Target: Streptomyces TusA family sulfurtransferase protein (possibly one domain of it), sequence MCAASPAASSDATAPDDSVRAVVDAGGEPWSRILVLLERRRCELPLGSVLELHSANPQVRSSVREWCRLTGSTLLAEEETGDVSAYRIKLPPPPVHGTPTPFPVPKPESP
Starting binder, 70 residues: NLEYEYRKMRRKAERVAKRAIKKHGDSEDIRLLISFLFSLLKKMKYSIDNPEEFLRISNYASNFMEMLAQ

This is the structural model for those sequences.
Amino acid sequence: MCAASPAASSDATAPDDSVRAVVDAGGEPWSRILVLLERRRCELPLGSVLELHSANPQVRSSVREWCRLTGSTLLAEEETGDVSAYRIKLPPPPVHGTPTPFPVPKPESP
Amino acid sequence: NLEYEYRKMRRKAERVAKRAIKKHGDSEDIRLLISFLFSLLKKMKYSIDNPEEFLRISNYASNFMEMLAQ
Repeated sequence: MCAASPAASSDATAPDDSVRAVVDAGGEPWSRILVLLERRRCELPLGSVLELHSANPQVRSSVREWCRLTGSTLLAEEETGDVSAYRIKLPPPPVHGTPTPFPVPKPESP
Repeated sequence: NLEYEYRKMRRKAERVAKRAIKKHGDSEDIRLLISFLFSLLKKMKYSIDNPEEFLRISNYASNFMEMLAQ
């Protein structure tokens, strides 16, 4: 039926920047925001877009670094009054790579 | 040298993770934070040949550990 779901391009004809989840963090510190973000990252399909709303200006650099470190893309950063909205696209799923492409060791022994 | 700095940071992260579990309990939230911390360390290890990136990640990891240790 949908076993070979047309993941390639049938339904999702283009990457959709539609927000799948909104994380409303208010003025929470980064430690709390990170938990919320990591939960969404684990729950959402790879490549999904989420939006973080934060009134804490001190987390801006942490959000940017989180995106870099996770392979996420910061699509937009908008400020409305004291609230910043960070629109973040989660990394795409990895192509299936072999788990064993490591250099062939030379046959040396001690 | 950066390999030494990486190993020092890894030992600190192991202590911080154990303390965080003991202090806050072994919850899903704590496990997610610890998993993220060790993913940072892995990226530091892969950045040993890039001192700017290594330092950037190291600073982030240090701030993260301070947060966990509170």

The structures and the changes in binding described here are all computed, not measured in a lab, so whether any of these designs really binds is unknown.

Assume Phe36→Leu and Leu40→Phe were introduced together into the starting design. Is binding to the target predicted to drop?

Prediction: Yes, it drops, and the starting design remains the best design so far. Both positions are on the binder's second helix. Phe36 packs against the target's Leu34 and Trp66, and Leu40 against its Leu69. With the pair exchanged, the model can't place the binder reliably, so there are no new contacts to read. Phe40 may simply be too bulky beside Leu69, but the trial can't separate the two substitutions.

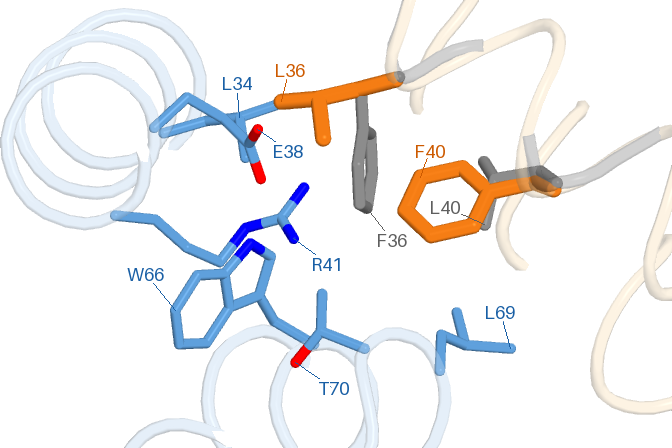
Phe36→Leu and Leu40→Phe laid onto the earlier design's pose, near target residues Leu34, Trp66 and Leu69; the old side chains are gray, the new ones orange and the target's residues blue. Each close-up shows one of several predicted models, with close polar atoms joined by dashes; some don't hold up in repeat predictions, and the text doesn't count them.

Would you keep the variant with Phe36→Tyr and Glu53→Trp or drop it?

Prediction: Drop it; binding suffers, and the starting design stands. Phe36 lies against the target's Leu34 and Trp66. Glu53, on the binder's third helix, forms a salt bridge with the target's Arg68. The variant has no trustworthy pose, so its own contacts are unknown. A likely factor is charge: Trp53 is neutral and can't pair with Arg68 as Glu does. How much Tyr36 contributes is unclear.

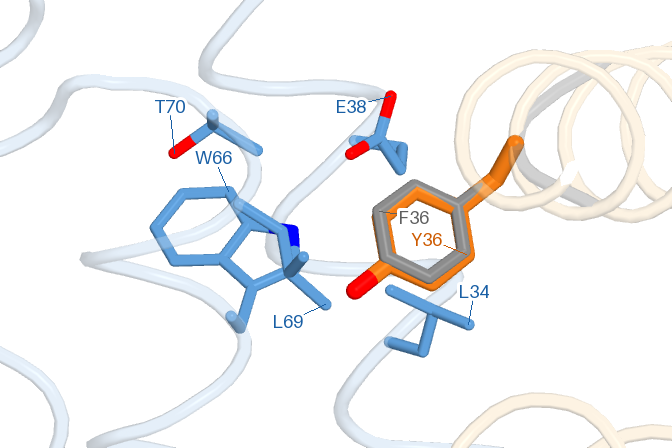
Phe36→Tyr laid onto the earlier design's pose, with target residues Leu34, Trp66 and Leu69.

Tell me whether the variant with Leu33→Trp and Tyr60→Gln gains or loses affinity for the target.

Prediction: It loses affinity, so neither substitution is carried forward. Leu33, on helix 2, packs against the target's Leu34 and Val35. Tyr60, on helix 3, has a hydrogen bond with the target's Trp30 and also packs against Trp30, Ser62, Glu65 and Leu69. The model finds no dependable arrangement for the variant. Gln60 has no aromatic ring to fill that space, which may explain part of the loss; Trp33, much larger than Leu, may add to it.

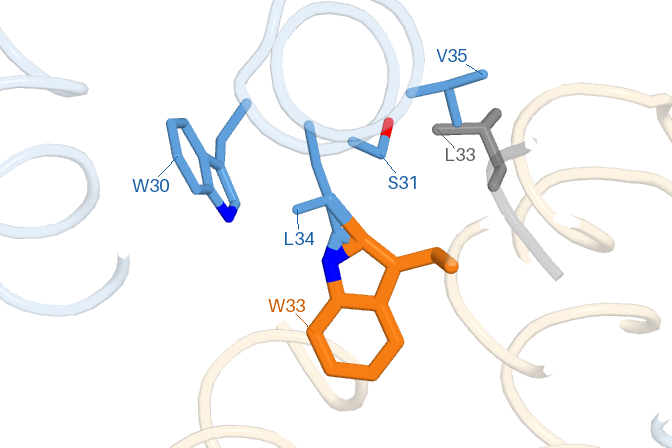
Leu33→Trp beside target residues Trp30, Ser31, Leu34 and Val35.

Assume Leu32→Tyr and Arg56→Asp were introduced. Is binding to the target predicted to drop?

Prediction: Yes, binding drops, and the starting design is still the one to beat. Leu32 on helix 2 packs against the target's Arg39. Arg56 on helix 3 sits close to the target's Arg68, two positive charges near each other. Asp56 would replace that clash with an attraction, so charge alone would suggest a gain. The known contacts therefore don't explain the result, and with no reliable pose for the variant, the cause stays open.

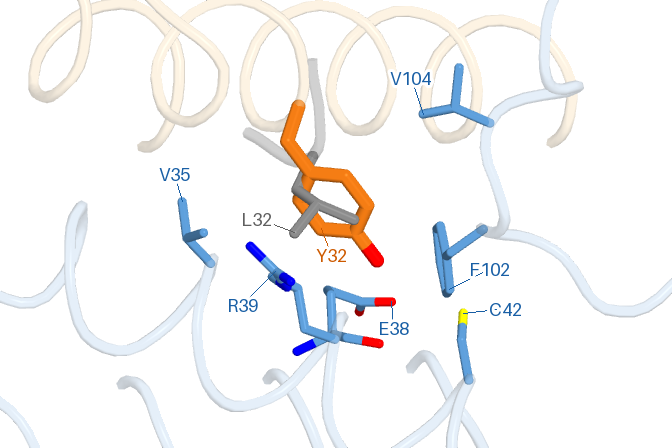
Leu32→Tyr with target residues Val35, Glu38, Arg39 and Phe102.

Would you keep the variant with Asp29→Trp and Lys43→Ala or drop it?

Prediction: Drop it; binding suffers, and the best design so far is unchanged. Asp29 on helix 2 forms salt bridges with the target's Arg32 and Arg39 and packs on Val35. Lys43, farther along the helix, packs on Leu69 and uses its side chain to hydrogen-bond that residue's backbone. The variant's position is too uncertain to list contacts. The probable reason is lost polar pairing: Trp29 has no negative charge for the arginines, and Ala43 can't make the side-chain hydrogen bond.

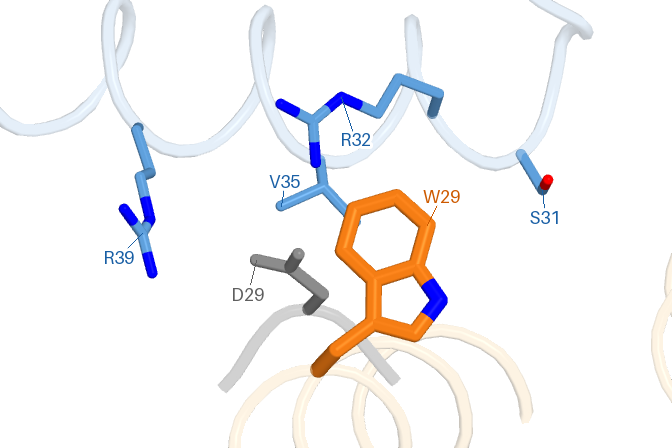
Asp29→Trp facing target residues Arg32, Val35 and Arg39.

Tell me whether the variant with Leu33→Ile and Phe36→Ile gains or loses affinity for the target.

Prediction: It loses affinity, and the starting design holds its place. Leu33 packs on the target's Leu34 and Val35, while Phe36 packs on Leu34 and Trp66. Both replacements are still greasy, so polarity isn't the issue. Ile has the same size as Leu but a different shape, and it is smaller than Phe; a poorer fit is a reasonable guess. No confident structure of the variant is available to check it.

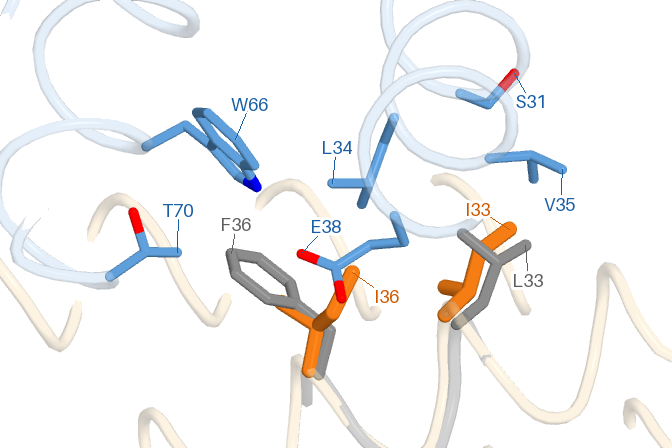
Leu33→Ile and Phe36→Ile laid onto the earlier design's pose, near target residues Leu34, Val35 and Trp66.

Assume His24→Asn and Asp29→Glu were introduced. Is binding to the target predicted to drop?

Prediction: No, it stays about level, so the starting design is kept. His24, on helix 1, has no steady contact with the target, and neither does Asn24. At position 29, Glu keeps the salt bridge with the target's Arg32 and the packing on Val35, but the salt bridge with Arg39 is gone. Glu carries the same negative charge as Asp, which probably accounts for how little changes.

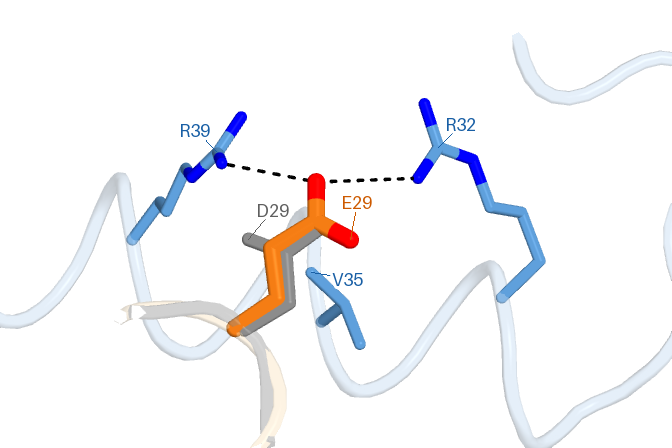
Asp29→Glu with target residues Arg32, Val35 and Arg39.

Would you keep the variant with Ser39→Phe and Phe64→Trp or drop it?

Prediction: Keep it; binding improves, and both substitutions are carried forward. Ser39 on helix 2 has no steady target contact, whereas Phe39 packs on the target's Leu69, Thr70 and Pro103. On helix 3, Phe64 touches only Leu34, while Trp64 reaches Trp30, Ser31 and Leu34. The binder also shifts: Leu32 gains packing on Glu38, and Leu33 gives up Leu34. The likely benefit is more aromatic surface against the target, though the two substitutions aren't tested apart.

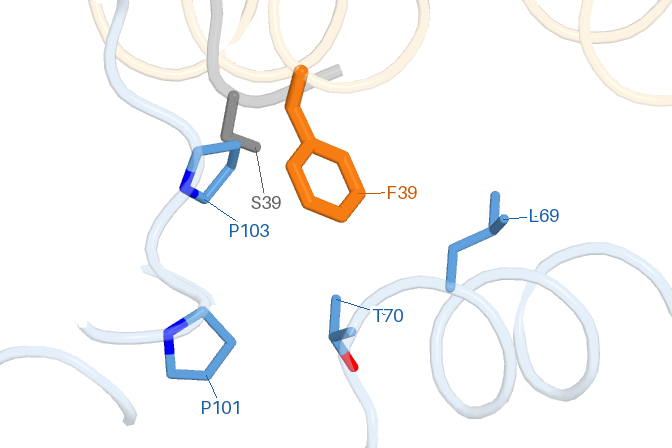
Ser39→Phe next to target residues Leu69, Thr70 and Pro103.

Tell me whether the variant with Arg10→Met and Glu53→Ala, built on the design with Phe39 and Trp64, gains or loses affinity for the target.

Prediction: It loses affinity; the design with Phe39 and Trp64 remains the best. Arg10 on helix 1 has no steady contact with the target. Glu53 on helix 3 holds a salt bridge with the target's Arg68, and the short, uncharged Ala53 can't replace it. That is the most plausible reason, although the variant has no reliable pose and Met10 could also matter.

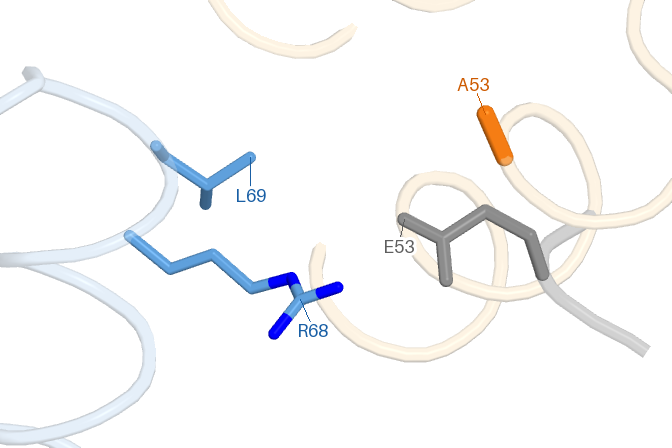
Glu53→Ala near target residues Arg68 and Leu69.

Assume Ser35→Arg and Phe39→Tyr were introduced. Is binding to the target predicted to drop?

Prediction: Yes, it drops, and Ser35 and Phe39 stay. Ser35 on helix 2 uses its side chain to hydrogen-bond the backbone of the target's Pro103. Phe39 packs on Leu69, Thr70 and Pro103. The variant can't be placed with confidence. Arg35 puts a large, charged side chain where a small one fits, and Tyr39 adds a polar hydroxyl to a mostly greasy contact; either could hurt.

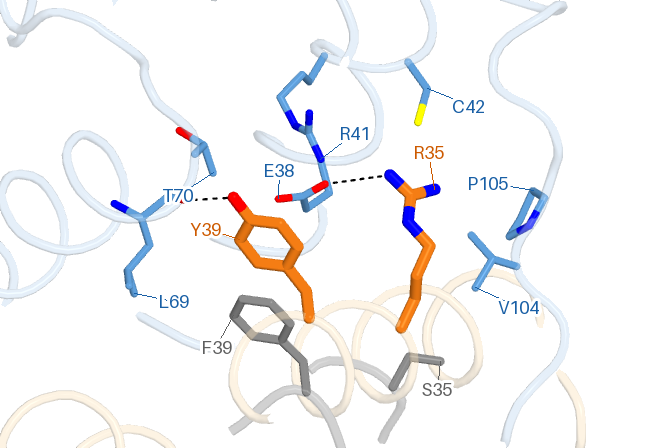
Ser35→Arg and Phe39→Tyr with target residues Leu69, Thr70 and Pro105.

Would you keep the variant with Asp29→Trp and Glu53→Leu or drop it?

Prediction: Drop it; binding suffers badly, and the best design so far is untouched. In that design Asp29 packs on the target's Val35 and forms a salt bridge with Arg39, while Glu53 forms one with Arg68. The substitutions take away both acids at once, leaving two target arginines without their partners. That loss of charge pairing is the likely reason for so large a fall, though no dependable pose shows what replaces it.

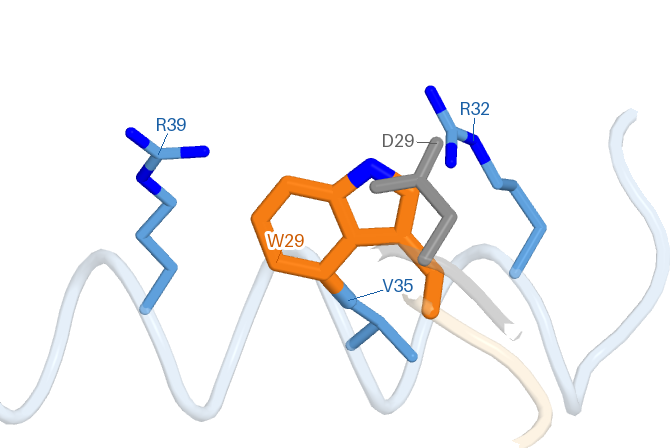
Asp29→Trp with target residues Arg32, Val35 and Arg39.

Tell me whether the variant with Asp29→Arg and Phe38→Ile gains or loses affinity for the target.

Prediction: It loses affinity, so Asp29 and Phe38 are retained. Asp29 pairs with the target's Arg39 and packs on Val35. Arg29 would turn that attraction into repulsion between like charges, which is the probable problem. Phe38, also on helix 2, has no steady contact with the target, so the interface says nothing about what Ile38 does. The variant's pose is not reliable.

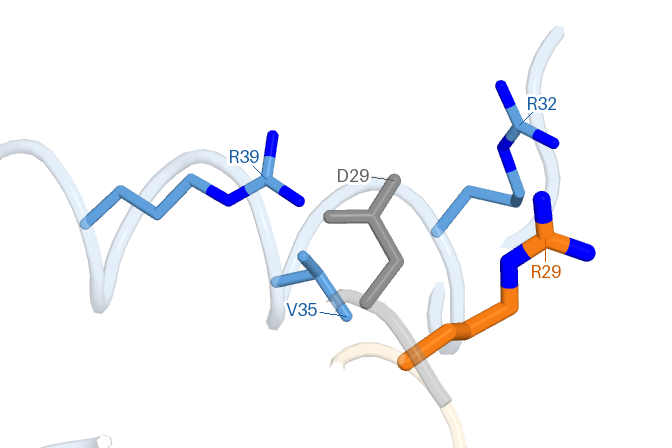
Asp29→Arg facing target residues Arg32, Val35 and Arg39.

Assume Asp29→Tyr and Met67→Gln were introduced. Is binding to the target predicted to drop?

Prediction: Yes, and by a large margin; the best design so far stays as it is. Asp29 again supplies the salt bridge with the target's Arg39 and packing on Val35. Met67, near the end of helix 3, packs on the target's Ser31. Tyr29 has a ring but no negative charge to offer Arg39, a likely part of the loss. Gln67's share can't be judged, since the model settles on no clear pose.

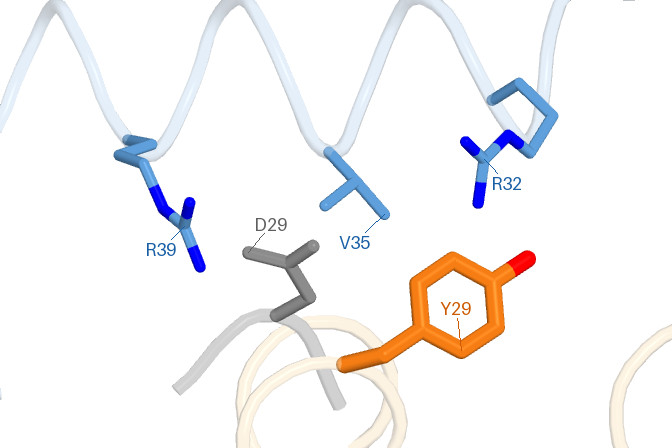
Asp29→Tyr with target residues Arg32, Val35 and Arg39.

Would you keep the variant with Leu32→His and Phe38→Arg or drop it?

Prediction: Drop it; binding suffers heavily, and neither substitution is carried forward. Leu32 packs on the target's Glu38. Phe38 has no steady target contact, so any harm from Arg38 would have to come indirectly, perhaps by placing a charge where the binder's own fold prefers a greasy side chain. The contacts can't confirm this, and the variant has no trustworthy pose.

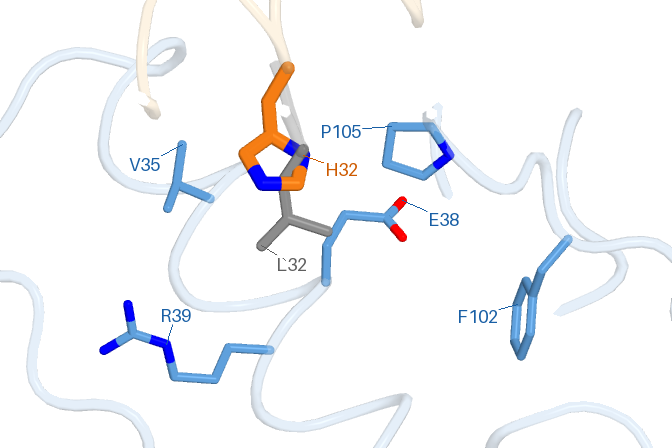
Leu32→His near target residues Val35, Glu38, Arg39 and Phe102.

Tell me whether the variant with Leu33→Ile and Leu40→Phe gains or loses affinity for the target.

Prediction: It loses a great deal of affinity, leaving the best design so far in place. Leu33 packs on the target's Ser31 and Val35, and Leu40 makes only marginal contact with Leu69. Both replacements are greasy, so a mismatch of shape or size is the likelier explanation. With the pose unresolved, the model doesn't show which substitution does the damage.

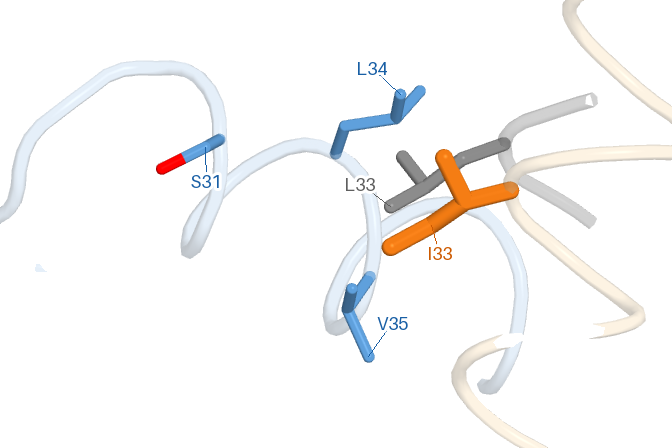
Leu33→Ile beside target residues Ser31, Leu34 and Val35.

Assume Lys43→Gln and Glu53→Gln were introduced. Is binding to the target predicted to drop?

Prediction: Yes, it drops, and Lys43 and Glu53 remain. Lys43 packs on the target's Leu69 and hydrogen-bonds its backbone through the side chain; Glu53 forms the salt bridge with Arg68. Gln is polar but uncharged, so Gln53 can't form that salt bridge, a probable cause of the loss. Whether Gln43 keeps its hydrogen bond is unknown, because no confident pose emerges.

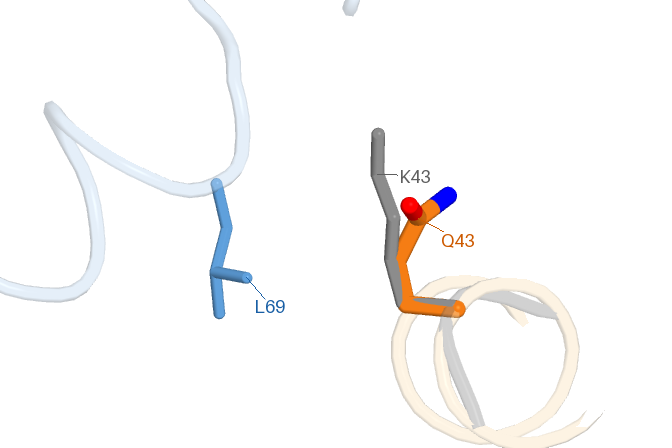
Lys43→Gln laid onto the earlier design's pose, with target residue Leu69.

Would you keep the variant with Leu32→Ile and Lys42→Arg or drop it?

Prediction: Keep it; binding improves greatly, and Ile32 and Arg42 join Phe39 and Trp64 in the best design so far. Leu32 packs on the target's Glu38, and Ile32 packs on both Val35 and Glu38. Elsewhere, the binder's Glu28 gains a salt bridge with Arg39. Position 42 has no steady target contact with either residue. The extra greasy contact with Val35 and the new salt bridge plausibly help, but the gain belongs to the pair.

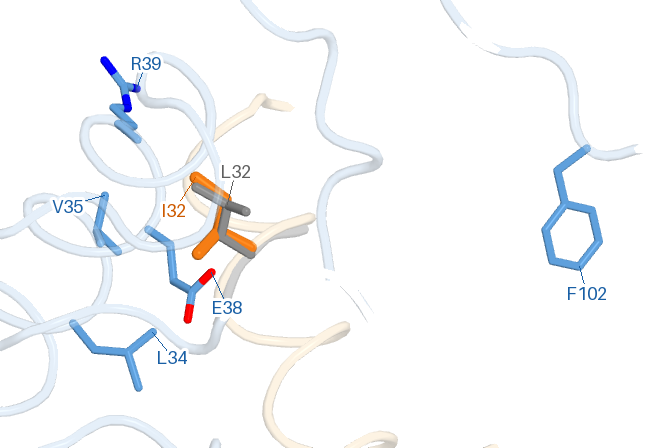
Leu32→Ile with target residues Val35, Glu38 and Arg39.

Tell me whether the variant with Phe36→His and Glu66→Lys gains or loses affinity for the target.

Prediction: It gains affinity, and both substitutions are carried forward. Phe36 packs on the target's Leu34 and Trp66; His36 keeps Leu34 but loses Trp66. On helix 3, neither Glu66 nor Lys66 has a steady contact with the target. On contacts alone this looks like a small loss, so they don't explain the improvement.

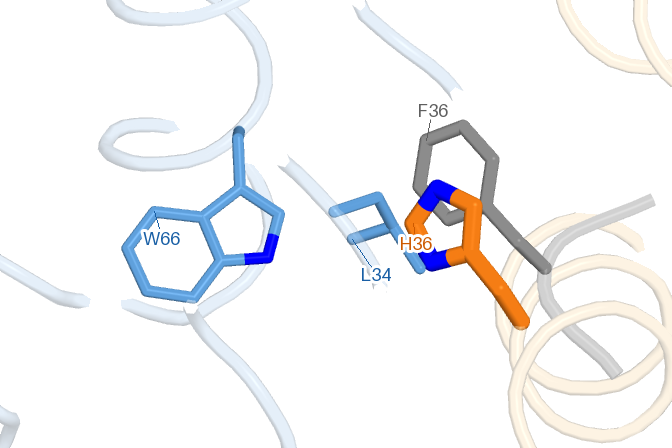
Phe36→His near target residues Leu34 and Trp66.

The last variant is the overall best, predicted to bind far better than the starting design. It carries Ile32, His36, Phe39, Arg42, Trp64 and Lys66: NLEYEYRKMRRKAERVAKRAIKKHGDSEDIRILISHLFFLLRKMKYSIDNPEEFLRISNYASNWMKMLAQ

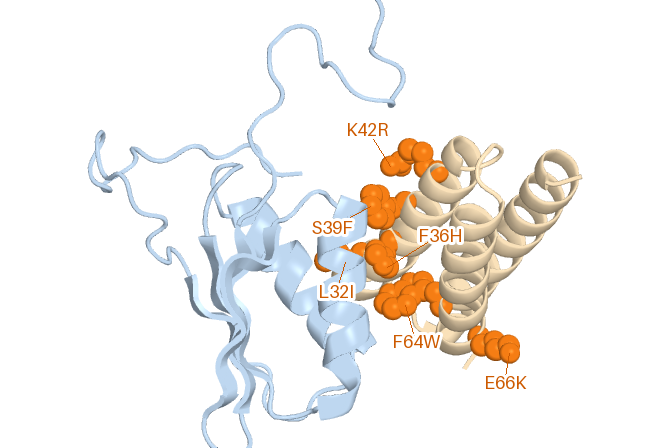
The whole final complex, with the target in pale blue, the binder in pale orange and the side chains that differ from the start as orange spheres.

What does this target want from a binder? The predictions favor acids facing its arginines. Position 29 should stay acidic: Asp and Glu come out about level, while every variant with Trp, Tyr or Arg there loses. Position 53 looks similar, since Trp, Ala, Leu and Gln all appear in losing variants, though always with a second substitution. Glu28, never varied, adds a salt bridge with Arg39.

Between those charges, the predictions favor well-fitted greasy side chains. Ile suits position 32, where variants with Tyr or His lose. Leu is the safest choice at 33, and Phe at 39 and Trp at 64 arrive together in a winning variant. Tyr60 and Lys43 combine packing with a hydrogen bond, and their tested replacements all sit in losing variants. Ile57 packs on Leu69 but is never varied.

Some positions resist a simple rule. At 36, His is in the best design while Leu, Tyr and Ile sit in losing variants, yet each had a different partner and His came in a later design. Arg56 remains close to the target's Arg68, and the one attempt to reverse its charge lost alongside Tyr32.

What to avoid, on these predictions, is removing the acids at 29 or 53, placing Phe at 40, or assuming that one greasy residue can stand in for another. Positions without target contact deserve care too: Ile or Arg at 38 appears only in losing variants.